Side-chain substitutions in a minibinder against 7-carboxy-7-deazaguanine synthase

Target, 7-carboxy-7-deazaguanine synthase from Nitrososphaerota (possibly a single domain): MAKYVQSLKIPTYLESACFDSNKFKYVLPFIDFVKIELKTVDSDFVDSKHYPNLIENALDCLRHSITSKKITYIKIVVSSKTKEEPFKKLLSAIFKVASKEDLAGFIIQPTYGISEPSLENLLNLYDIVYPYYKNVRIIPQLQKLMGAR

Starting minibinder, 85 residues: MTVLEVLDEFFRLVRRGELRSPEDVQDFFDSHPDVLDVEEDGDSGSSGDGRFYWLREDGEIVLSFRLPDRPHFLSFVFDPDDDDD

Here is the predicted structure of the unmutated complex.
Amino acid sequence: MAKYVQSLKIPTYLESACFDSNKFKYVLPFIDFVKIELKTVDSDFVDSKHYPNLIENALDCLRHSITSKKITYIKIVVSSKTKEEPFKKLLSAIFKVASKEDLAGFIIQPTYGISEPSLENLLNLYDIVYPYYKNVRIIPQLQKLMGAR
Amino acid sequence: MTVLEVLDEFFRLVRRGELRSPEDVQDFFDSHPDVLDVEEDGDSGSSGDGRFYWLREDGEIVLSFRLPDRPHFLSFVFDPDDDDD
């Protein structure tokens, strides 16, 4: 799929939580833009017994994206359960792998529906990211309206 | 309402998909003139005190604001044309 799209000169984009880092590495040569999705250990969407593998895989994918010179974004999904200390630990781990010059953007994405973070929680997390990377944005997941196609 | 409460309601409406255009964004802030006095100029709006603005950038709507107790501007971004395909 990515190879066919590249032959048409259409920029290709991959967003991945990196459950399978070997599959990520296999397709990476055909990808122009990469968004690495990370979650903290306290996320409602993360099985805590699988978290160590998930985070190691995601950081490995991040490293490969950077060393492959891909345009690389970080996205961290946050909820009302996201605590500052696990969040700081995740940031520290990310910026051991990446410098600010390696990244094209850093996204804080609040969950939609159950366990939505408050605006004040989001602002506090934003303040934690800002010293590491000033091009940080809060981009909520929107509830989509039925649109005409 | 406080600035934070207005922004919290704005954020809630954005997430529910009830604000889909620059006109919707400006109309929202026009309904709260005593809290955020935002003046529209084309595809943008700004407060007279320079602590708040919104604009369309690359097909997205960007809000930038600086709260008194924080040392920097904060950026909130959404894509008003984002459809569920």
């Amino acid at each position: 799929m990515a190879k066919y799209v590249q032959s048409l000169k259409i920029p290709t984009y991959l967003e991945s939580a990196c459950f399978d880092s070997n599959k990520f590495k296999y397709v990476l040569p055909f990808i122009d833009f990469v968004k690495i999705e990370l979650k903290t250990v306290d996320s409602d969407f993360v099985d805590s017994k699988h978290y160590p593998n998930l985070i190691e895989n995601a950081l490995d994918c991040l490293r490969h994206s950077i060393t492959s010179k891909k345009i690389t974004y970080i996205k961290i999904v946050v909820s009302s359960k996201t605590k500052e200390e696990p969040f700081k630990k995740l940031l520290s781990a990310i910026f051991k792998v990446a410098s600010k010059e390696d990244l094209a953007g850093f996204i804080i994405q609040p969950t939609y529906g159950i366990s939505e973070p408050s605006l004040e929680n989001l602002l506090n997390l934003y303040d934690i990211v800002y010293p590491y990377y000033k091009n940080v944005r809060i981009i909520p997941q929107l509830q989509k309206l039925m649109g005409a196609r | 309402m406080t600035v934070l409460e207005v922004l919290d309601e704005f954020f809630r409406l954005v997430r529910r998909g009830e604000l889909r255009s620059p006109e919707d964004v400006q109309d929202f802030f026009d309904s709260h003139p005593d809290v955020l006095d935002v003046e529209e100029d084309g595809d943008s709006g700004s407060s007279g005190d320079g602590r708040f603005y919104w604009l369309r950038e690359d097909g997205e709507i960007v809000l930038s604001f600086r709260l008194p107790d924080r040392p920097h501007f904060l950026s909130f971004v959404f894509d008003p044309d984002d459809d569920d395909d």

Below, residues numbered above 100 are the target's, and the rest are the binder's. The site comprised a helix bearing Leu119, Leu122, Leu123, Tyr126 and Asp127, a strand around Ile138, and loops containing Pro110 to Glu116 and Pro140. The binder's first helix lay against Leu119 and the loops, while its fifth strand paired with the target's strand. All structures and binding effects were computed, not measured. Each mutant was compared with the parent, the best design up to that point.

The first mutant changed leucine 74 to lysine, on the fifth strand, where leucine packed against Leu123 and Tyr126. The predicted gain was large, and this became the parent. Lysine kept both contacts and added a salt bridge to Asp127, probably because its long chain can cover a nonpolar surface while delivering a charge to the edge.

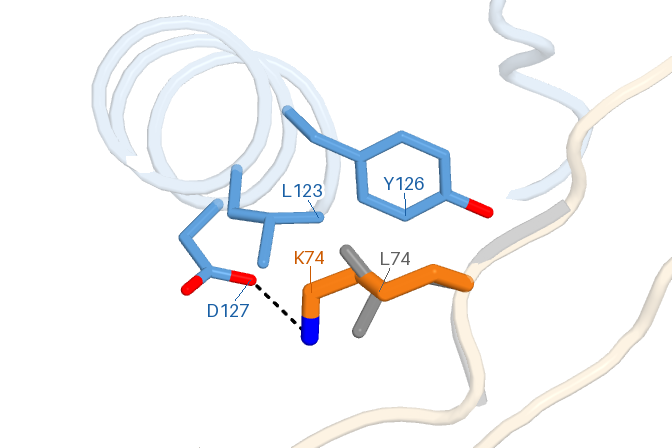
Leucine 74 to lysine beside Leu123, Tyr126 and Asp127, with the old side chain gray, the new one orange and target residues blue. Each close-up shows one of several predicted models, with close polar atoms joined by dashes; only those that persist from model to model count as bonds in the text.

Lysine 74 to tyrosine altered that same contact with Leu123, Tyr126 and Asp127. Predicted binding was essentially unchanged, so lysine stayed. Tyrosine packed on all three and hydrogen-bonded to Asp127, suggesting that a neutral donor could replace the charge.

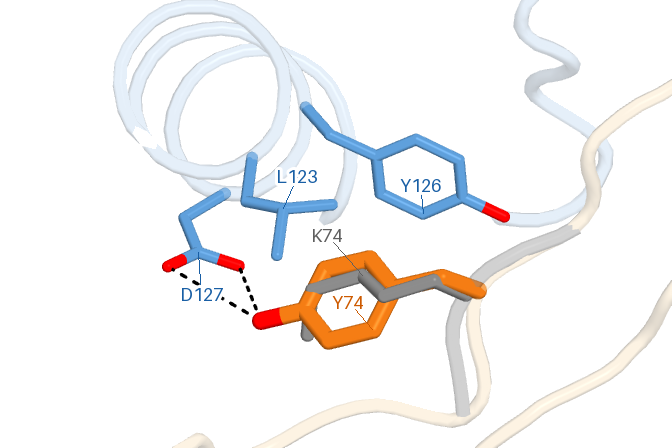
Lysine 74 to tyrosine, with Leu123, Tyr126 and Asp127.

Arginine 16 to tyrosine was paired with phenylalanine 73 to leucine. The helical arginine grazed Tyr112 and Gln143, and the loop phenylalanine made a backbone hydrogen bond to Tyr126. A large predicted loss followed. The mutant could not be placed reliably on the target, and the effects of the two substitutions could not be separated.

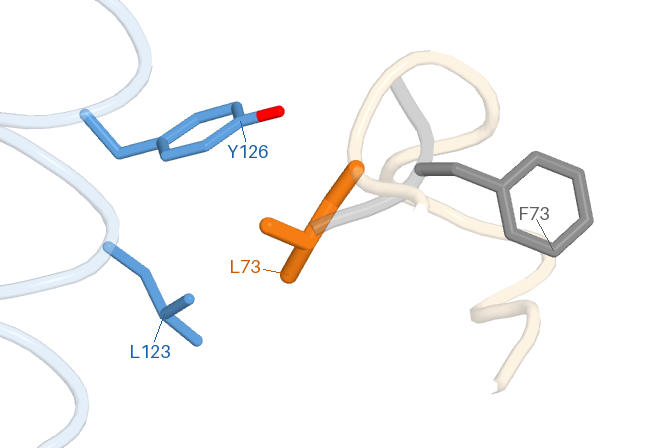
Phenylalanine 73 to leucine near Leu123 and Tyr126.

Lysine 74 to tyrosine, at the Asp127 salt bridge, was then combined with aspartate 85 to asparagine, at a terminus with no stable target contact in this parent. The result was a predicted loss. Tyr74 bound as before, and Asn85 hydrogen-bonded to Gln141. Since tyrosine alone had been neutral, the cost probably came from asparagine or the combination, despite the added bond.

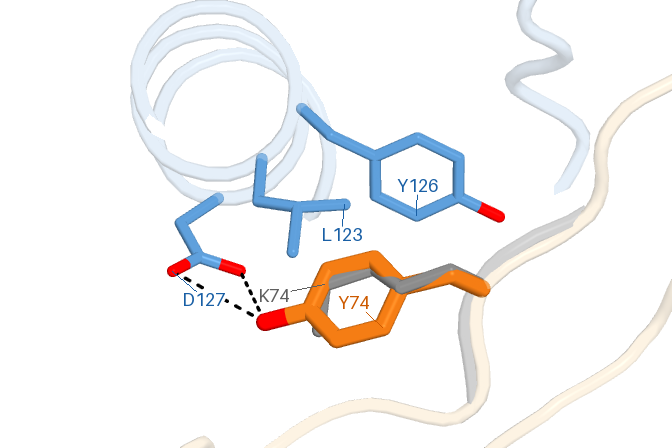
Lysine 74 to tyrosine, shown against Leu123, Tyr126 and Asp127.

Phenylalanine 76 to leucine shrank a strand residue that rested on Ile138 and Pro140. The prediction hardly moved, and the parent was kept. Leucine only brushed Ile138, but Leu4 picked up a contact with Glu120. The ring appeared dispensable in this background.

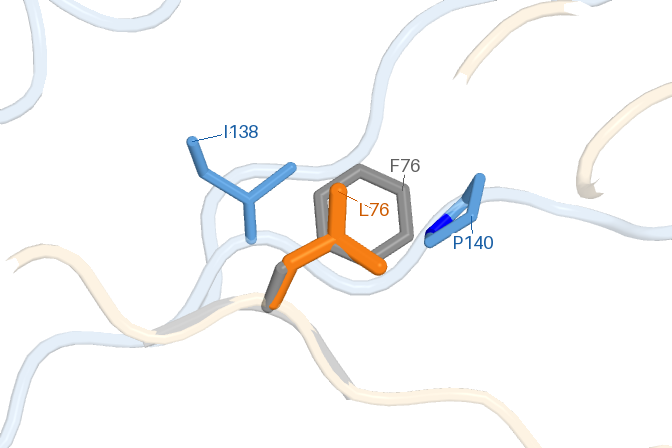
Phenylalanine 76 to leucine beside Ile138 and Pro140.

Further along the strand, phenylalanine 78 to leucine replaced a ring that packed on Pro140. This gave a predicted loss. Leucine scarcely reached Pro140, and Phe76 also left it for Leu119 and Leu123. Aromatic rings stack well on proline, and losing both contacts may have left it poorly covered.

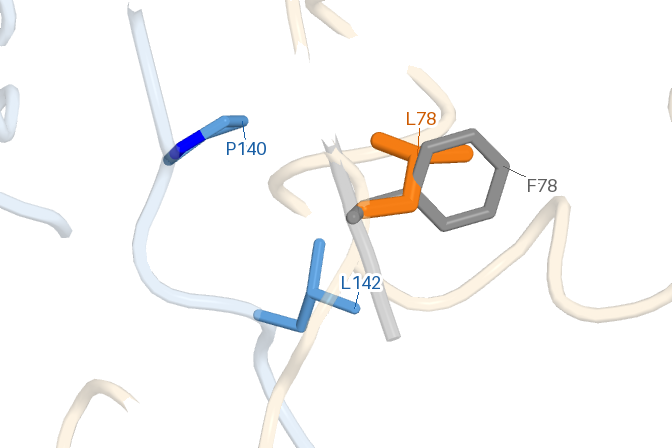
Phenylalanine 78 to leucine near Pro140 and Leu142.

In the first helix, arginine 15 to methionine replaced a well-connected residue. Arginine formed a salt bridge with Glu116, hydrogen-bonded to the backbones of Thr111 and Gln143, and packed on Tyr112 and Pro140. The mutant showed a predicted gain and became the parent. Methionine settled against Pro110, Tyr112 and Pro140, while Arg12 took over the bridge to Glu116. This largely nonpolar patch probably suited a flexible, uncharged chain, especially with a neighbor supplying the charge.

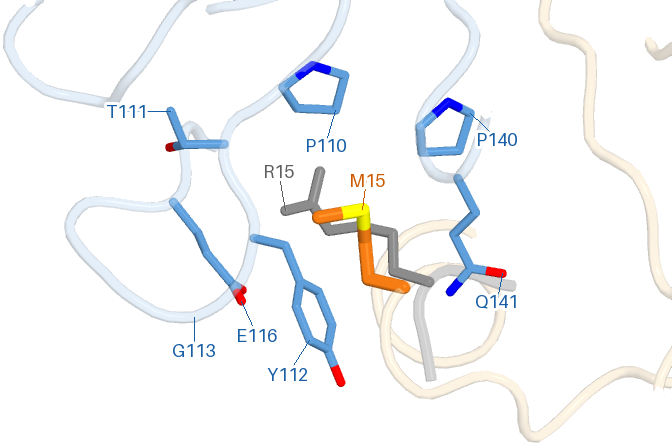
Arginine 15 to methionine among Pro110, Thr111, Tyr112, Glu116 and Pro140.

Aspartate 8 to serine came together with lysine 74 to tyrosine. The helical aspartate packed on Leu119 and hydrogen-bonded to its backbone, and the lysine bridged to Asp127. The predicted loss was large. Tyr74 again bonded to Asp127, but Ser8 kept only the packing, and the Arg12 salt bridge disappeared. Asp8 may anchor the start of the target's helix, although serine was never tested alone.

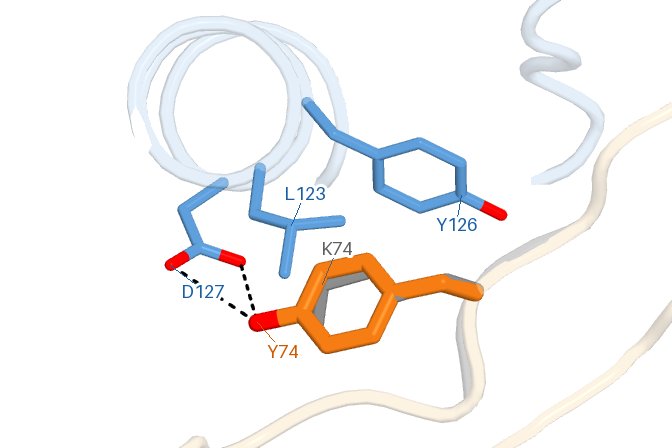
Lysine 74 to tyrosine next to Leu123, Tyr126 and Asp127.

Lysine 74 to isoleucine put a branched hydrocarbon at the contact with Leu123, Tyr126 and Asp127. It produced a large predicted loss. Isoleucine still packed on the first two, but the salt bridge was gone and the binder shifted. Like the original leucine, it offered Asp127 no polar partner, a likely reason for the cost.

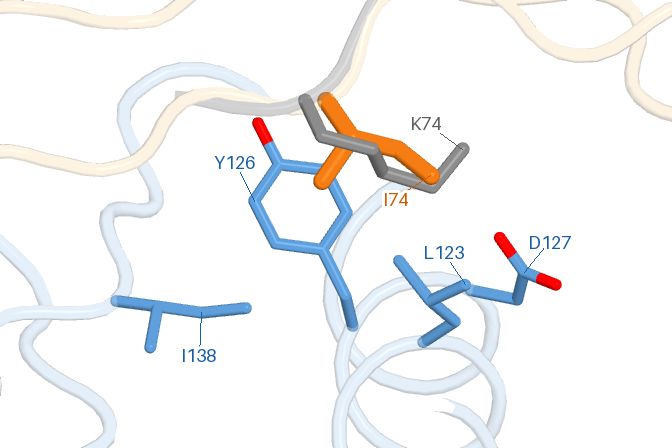
Lysine 74 to isoleucine, with Leu123, Tyr126, Asp127 and Ile138.

Another mutant carried leucine 7 to tryptophan and lysine 74 to tryptophan. The helical leucine lightly touched Leu119, while the lysine spanned Leu123, Tyr126 and Asp127. Here the predicted loss was large, and no dependable binding arrangement emerged. Either bulky ring could have crowded the interface or disturbed the fold.

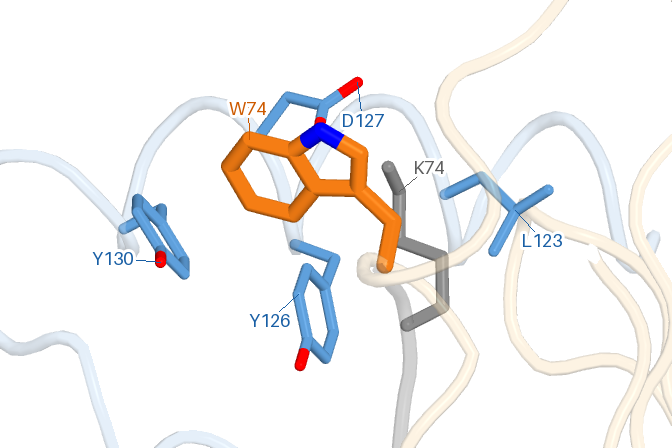
Lysine 74 to tryptophan, overlaid on the parent's pose near Leu123, Tyr126, Asp127 and Tyr130.

Serine 75 to isoleucine fell within the strand pairing, where serine packed on Arg137 and used its backbone to bond with Tyr126 and Ile138. The outcome was a large predicted loss. Those contacts all survived, but Leu4 lost Glu120, Arg12 lost Glu116 and Phe76 lost Pro140. A branch so near the backbone may have altered how the binder sat.

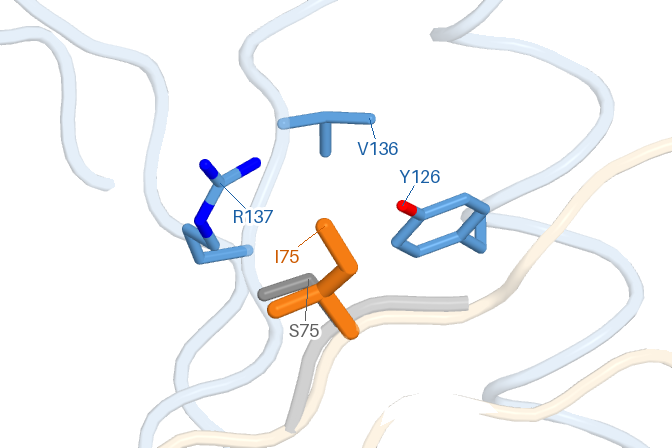
Serine 75 to isoleucine beside Tyr126, Val136 and Arg137.

Phenylalanine 73 to tyrosine was made with aspartate 83 to glutamate. The phenylalanine's backbone bonded to Tyr126, and the aspartate, in the tail, grazed Arg149. Together they brought a predicted loss. Tyr73 no longer made the bond, Glu83 found no lasting partner, and the Arg12 bridge was lost. Neither substitution could be singled out.

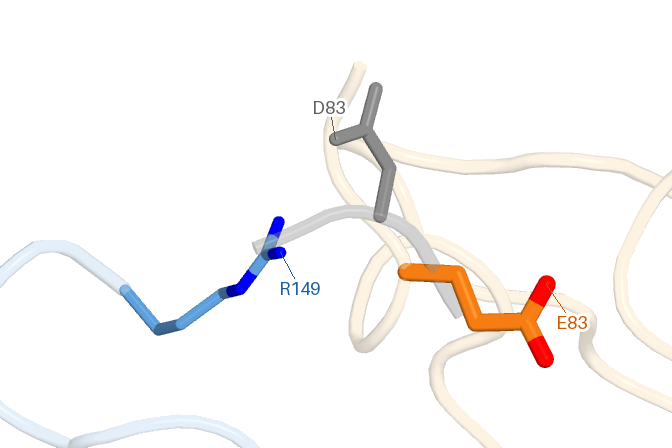
Aspartate 83 to glutamate near Arg149.

Valine 14 to phenylalanine enlarged a helix residue that only just reached Pro140. A large loss was predicted. The ring gained Leu142, but Asp8 lost its hydrogen bond, Met15 left Pro110 and Leu4 left Glu120. The extra bulk probably pushed the helix out of its seat.

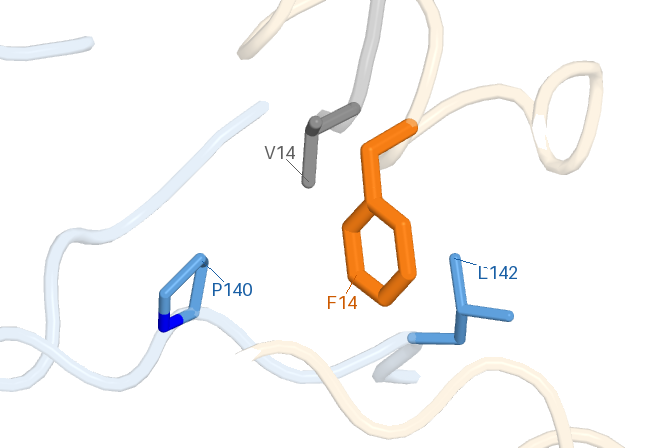
Valine 14 to phenylalanine beside Pro140 and Leu142.

In the tail, aspartate 84 to threonine removed a charge in faint contact with Arg149. There was no appreciable predicted change, and the parent stood. Threonine merely skimmed Lys144, consistent with a peripheral position.

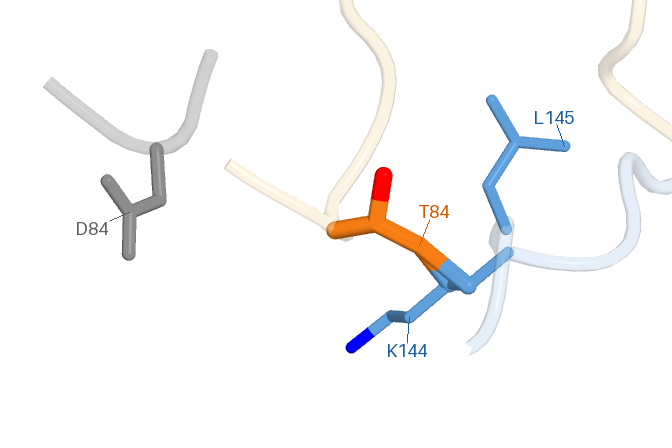
Aspartate 84 to threonine near Lys144 and Leu145, with the old binder overlaid on the new pose.

Phenylalanine 11 to tyrosine accompanied proline 80 to valine. The helical phenylalanine packed on Pro110 and Leu122, whereas the loop proline had no consistent target contact. The pair yielded a predicted gain and was carried forward. Tyr11 kept the packing, added Ser118 and Leu119, and hydrogen-bonded to the Pro117 backbone, while Val80 stayed off the target. The hydroxyl offers a plausible explanation, but valine might have contributed by changing the loop's conformation.

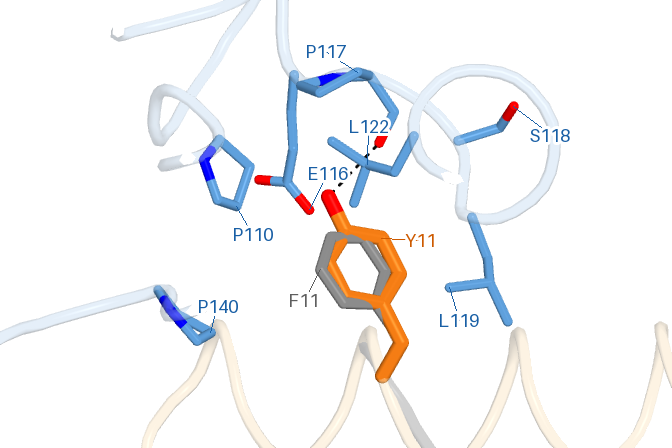
Phenylalanine 11 to tyrosine among Pro110, Pro117, Ser118, Leu119 and Leu122.

Lysine 74 to arginine preserved the charge facing Asp127, beside Leu123 and Tyr126. It led to a large predicted loss. Arginine made the same contacts, salt bridge included, so the local interactions did not explain the result. Elsewhere, Leu4 lost Leu119 and Arg12 lost Glu116. A positive charge alone was apparently insufficient.

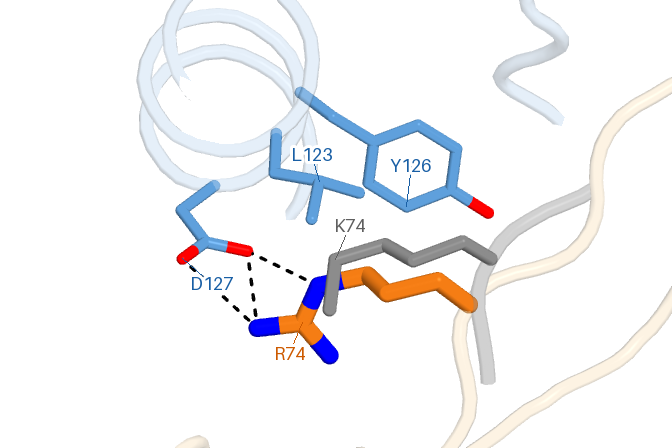
Lysine 74 to arginine, with Leu123, Tyr126 and Asp127.

Aspartate 79 to arginine reversed the charge of a strand residue that packed on Gln143. The mutant registered a predicted loss. Arginine lay against Leu142 instead, and its charge may have been unwelcome near Lys144 and Arg149.

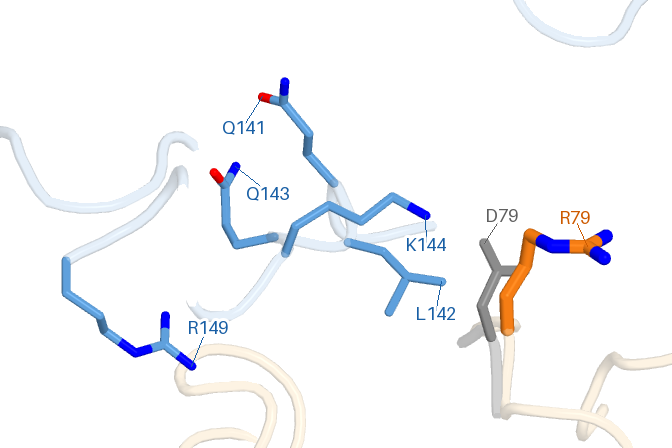
Aspartate 79 to arginine near Leu142, Gln143, Lys144 and Arg149.

Valine 38 to leucine, in a loop with no regular target contact, was joined by serine 75 to glutamine, at the strand pairing beside Arg137. Predicted binding stayed level, and neither was adopted. Leu38 remained out of contact, while Gln75 kept both backbone bonds and hydrogen-bonded to Arg137. Being polar and unbranched near the backbone may have let glutamine fit where isoleucine had not.

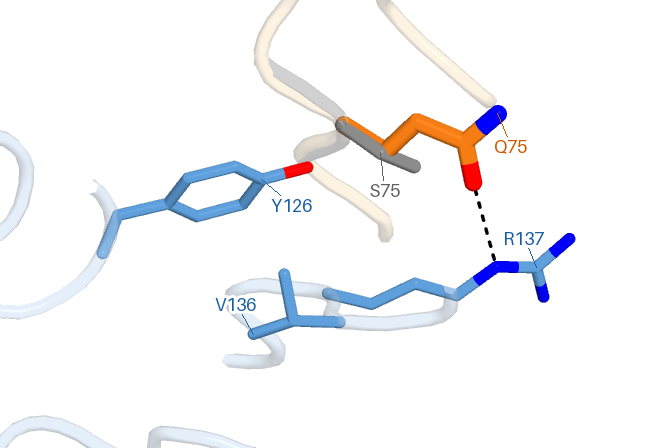
Serine 75 to glutamine beside Tyr126, Val136 and Arg137.

Arginine 12 to glutamate was combined with aspartate 81 to leucine. The helical arginine bridged to Glu116, and the loop aspartate had no steady partner on the target. This ended in a large predicted loss. Neither new residue held a contact, and both Leu4 and Asp8 lost interactions with Leu119. Repulsion between Glu12 and Glu116 is a likely cause, though Leu81 could not be excluded.

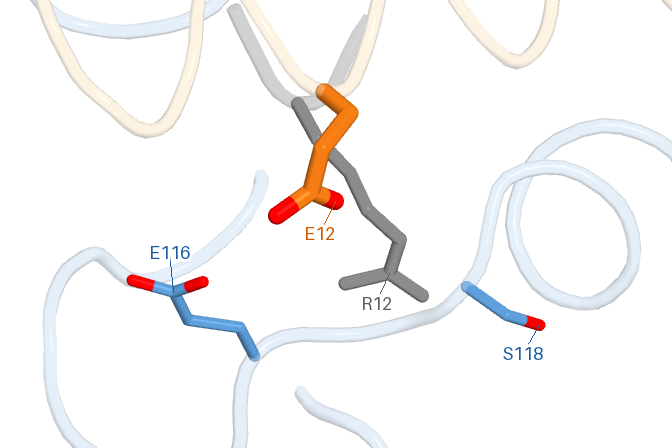
Arginine 12 to glutamate near Glu116 and Ser118.

The best design overall carried leucine 74 to lysine, arginine 15 to methionine, phenylalanine 11 to tyrosine and proline 80 to valine. It had a confidently modelled interface and a large predicted gain over the start.

Final sequence: MTVLEVLDEFYRLVMRGELRSPEDVQDFFDSHPDVLDVEEDGDSGSSGDGRFYWLREDGEIVLSFRLPDRPHFKSFVFDVDDDDD

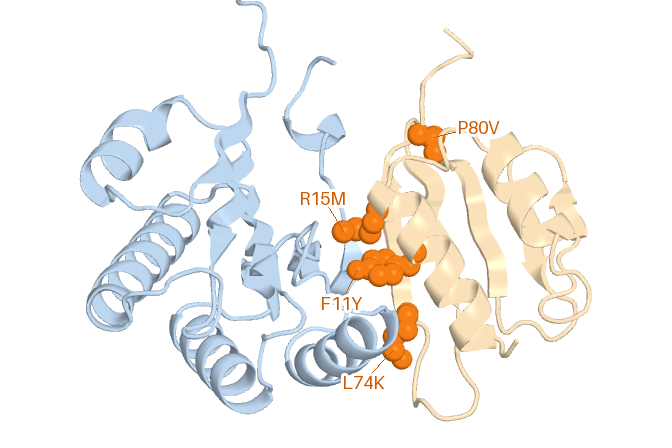
The final complex, with the target pale blue, the binder pale orange and side chains that differ from the start as orange spheres.

The predictions favor a binder that pairs the backbone of positions 75 and 77 with Ile138 and covers Leu123 with Phe65, Arg70 and position 74. That position did best with a side chain that both packs and gives Asp127 a polar partner, specifically lysine or tyrosine. On the helix, they favor nonpolar methionine at 15 against Pro110, Tyr112 and Pro140 and, on evidence from double mutants, tyrosine at 11, aspartate at 8 and arginine at 12 facing Glu116. Position 14 appears to need a small residue, 75 a polar one such as serine or glutamine, and 78 its aromatic ring.

They disfavor leucine, isoleucine or arginine at 74, isoleucine at 75, phenylalanine at 14 and arginine at 79. Several mutants with predicted losses kept or added local contacts while shedding those of the first helix, so a substitution is best judged across the whole interface.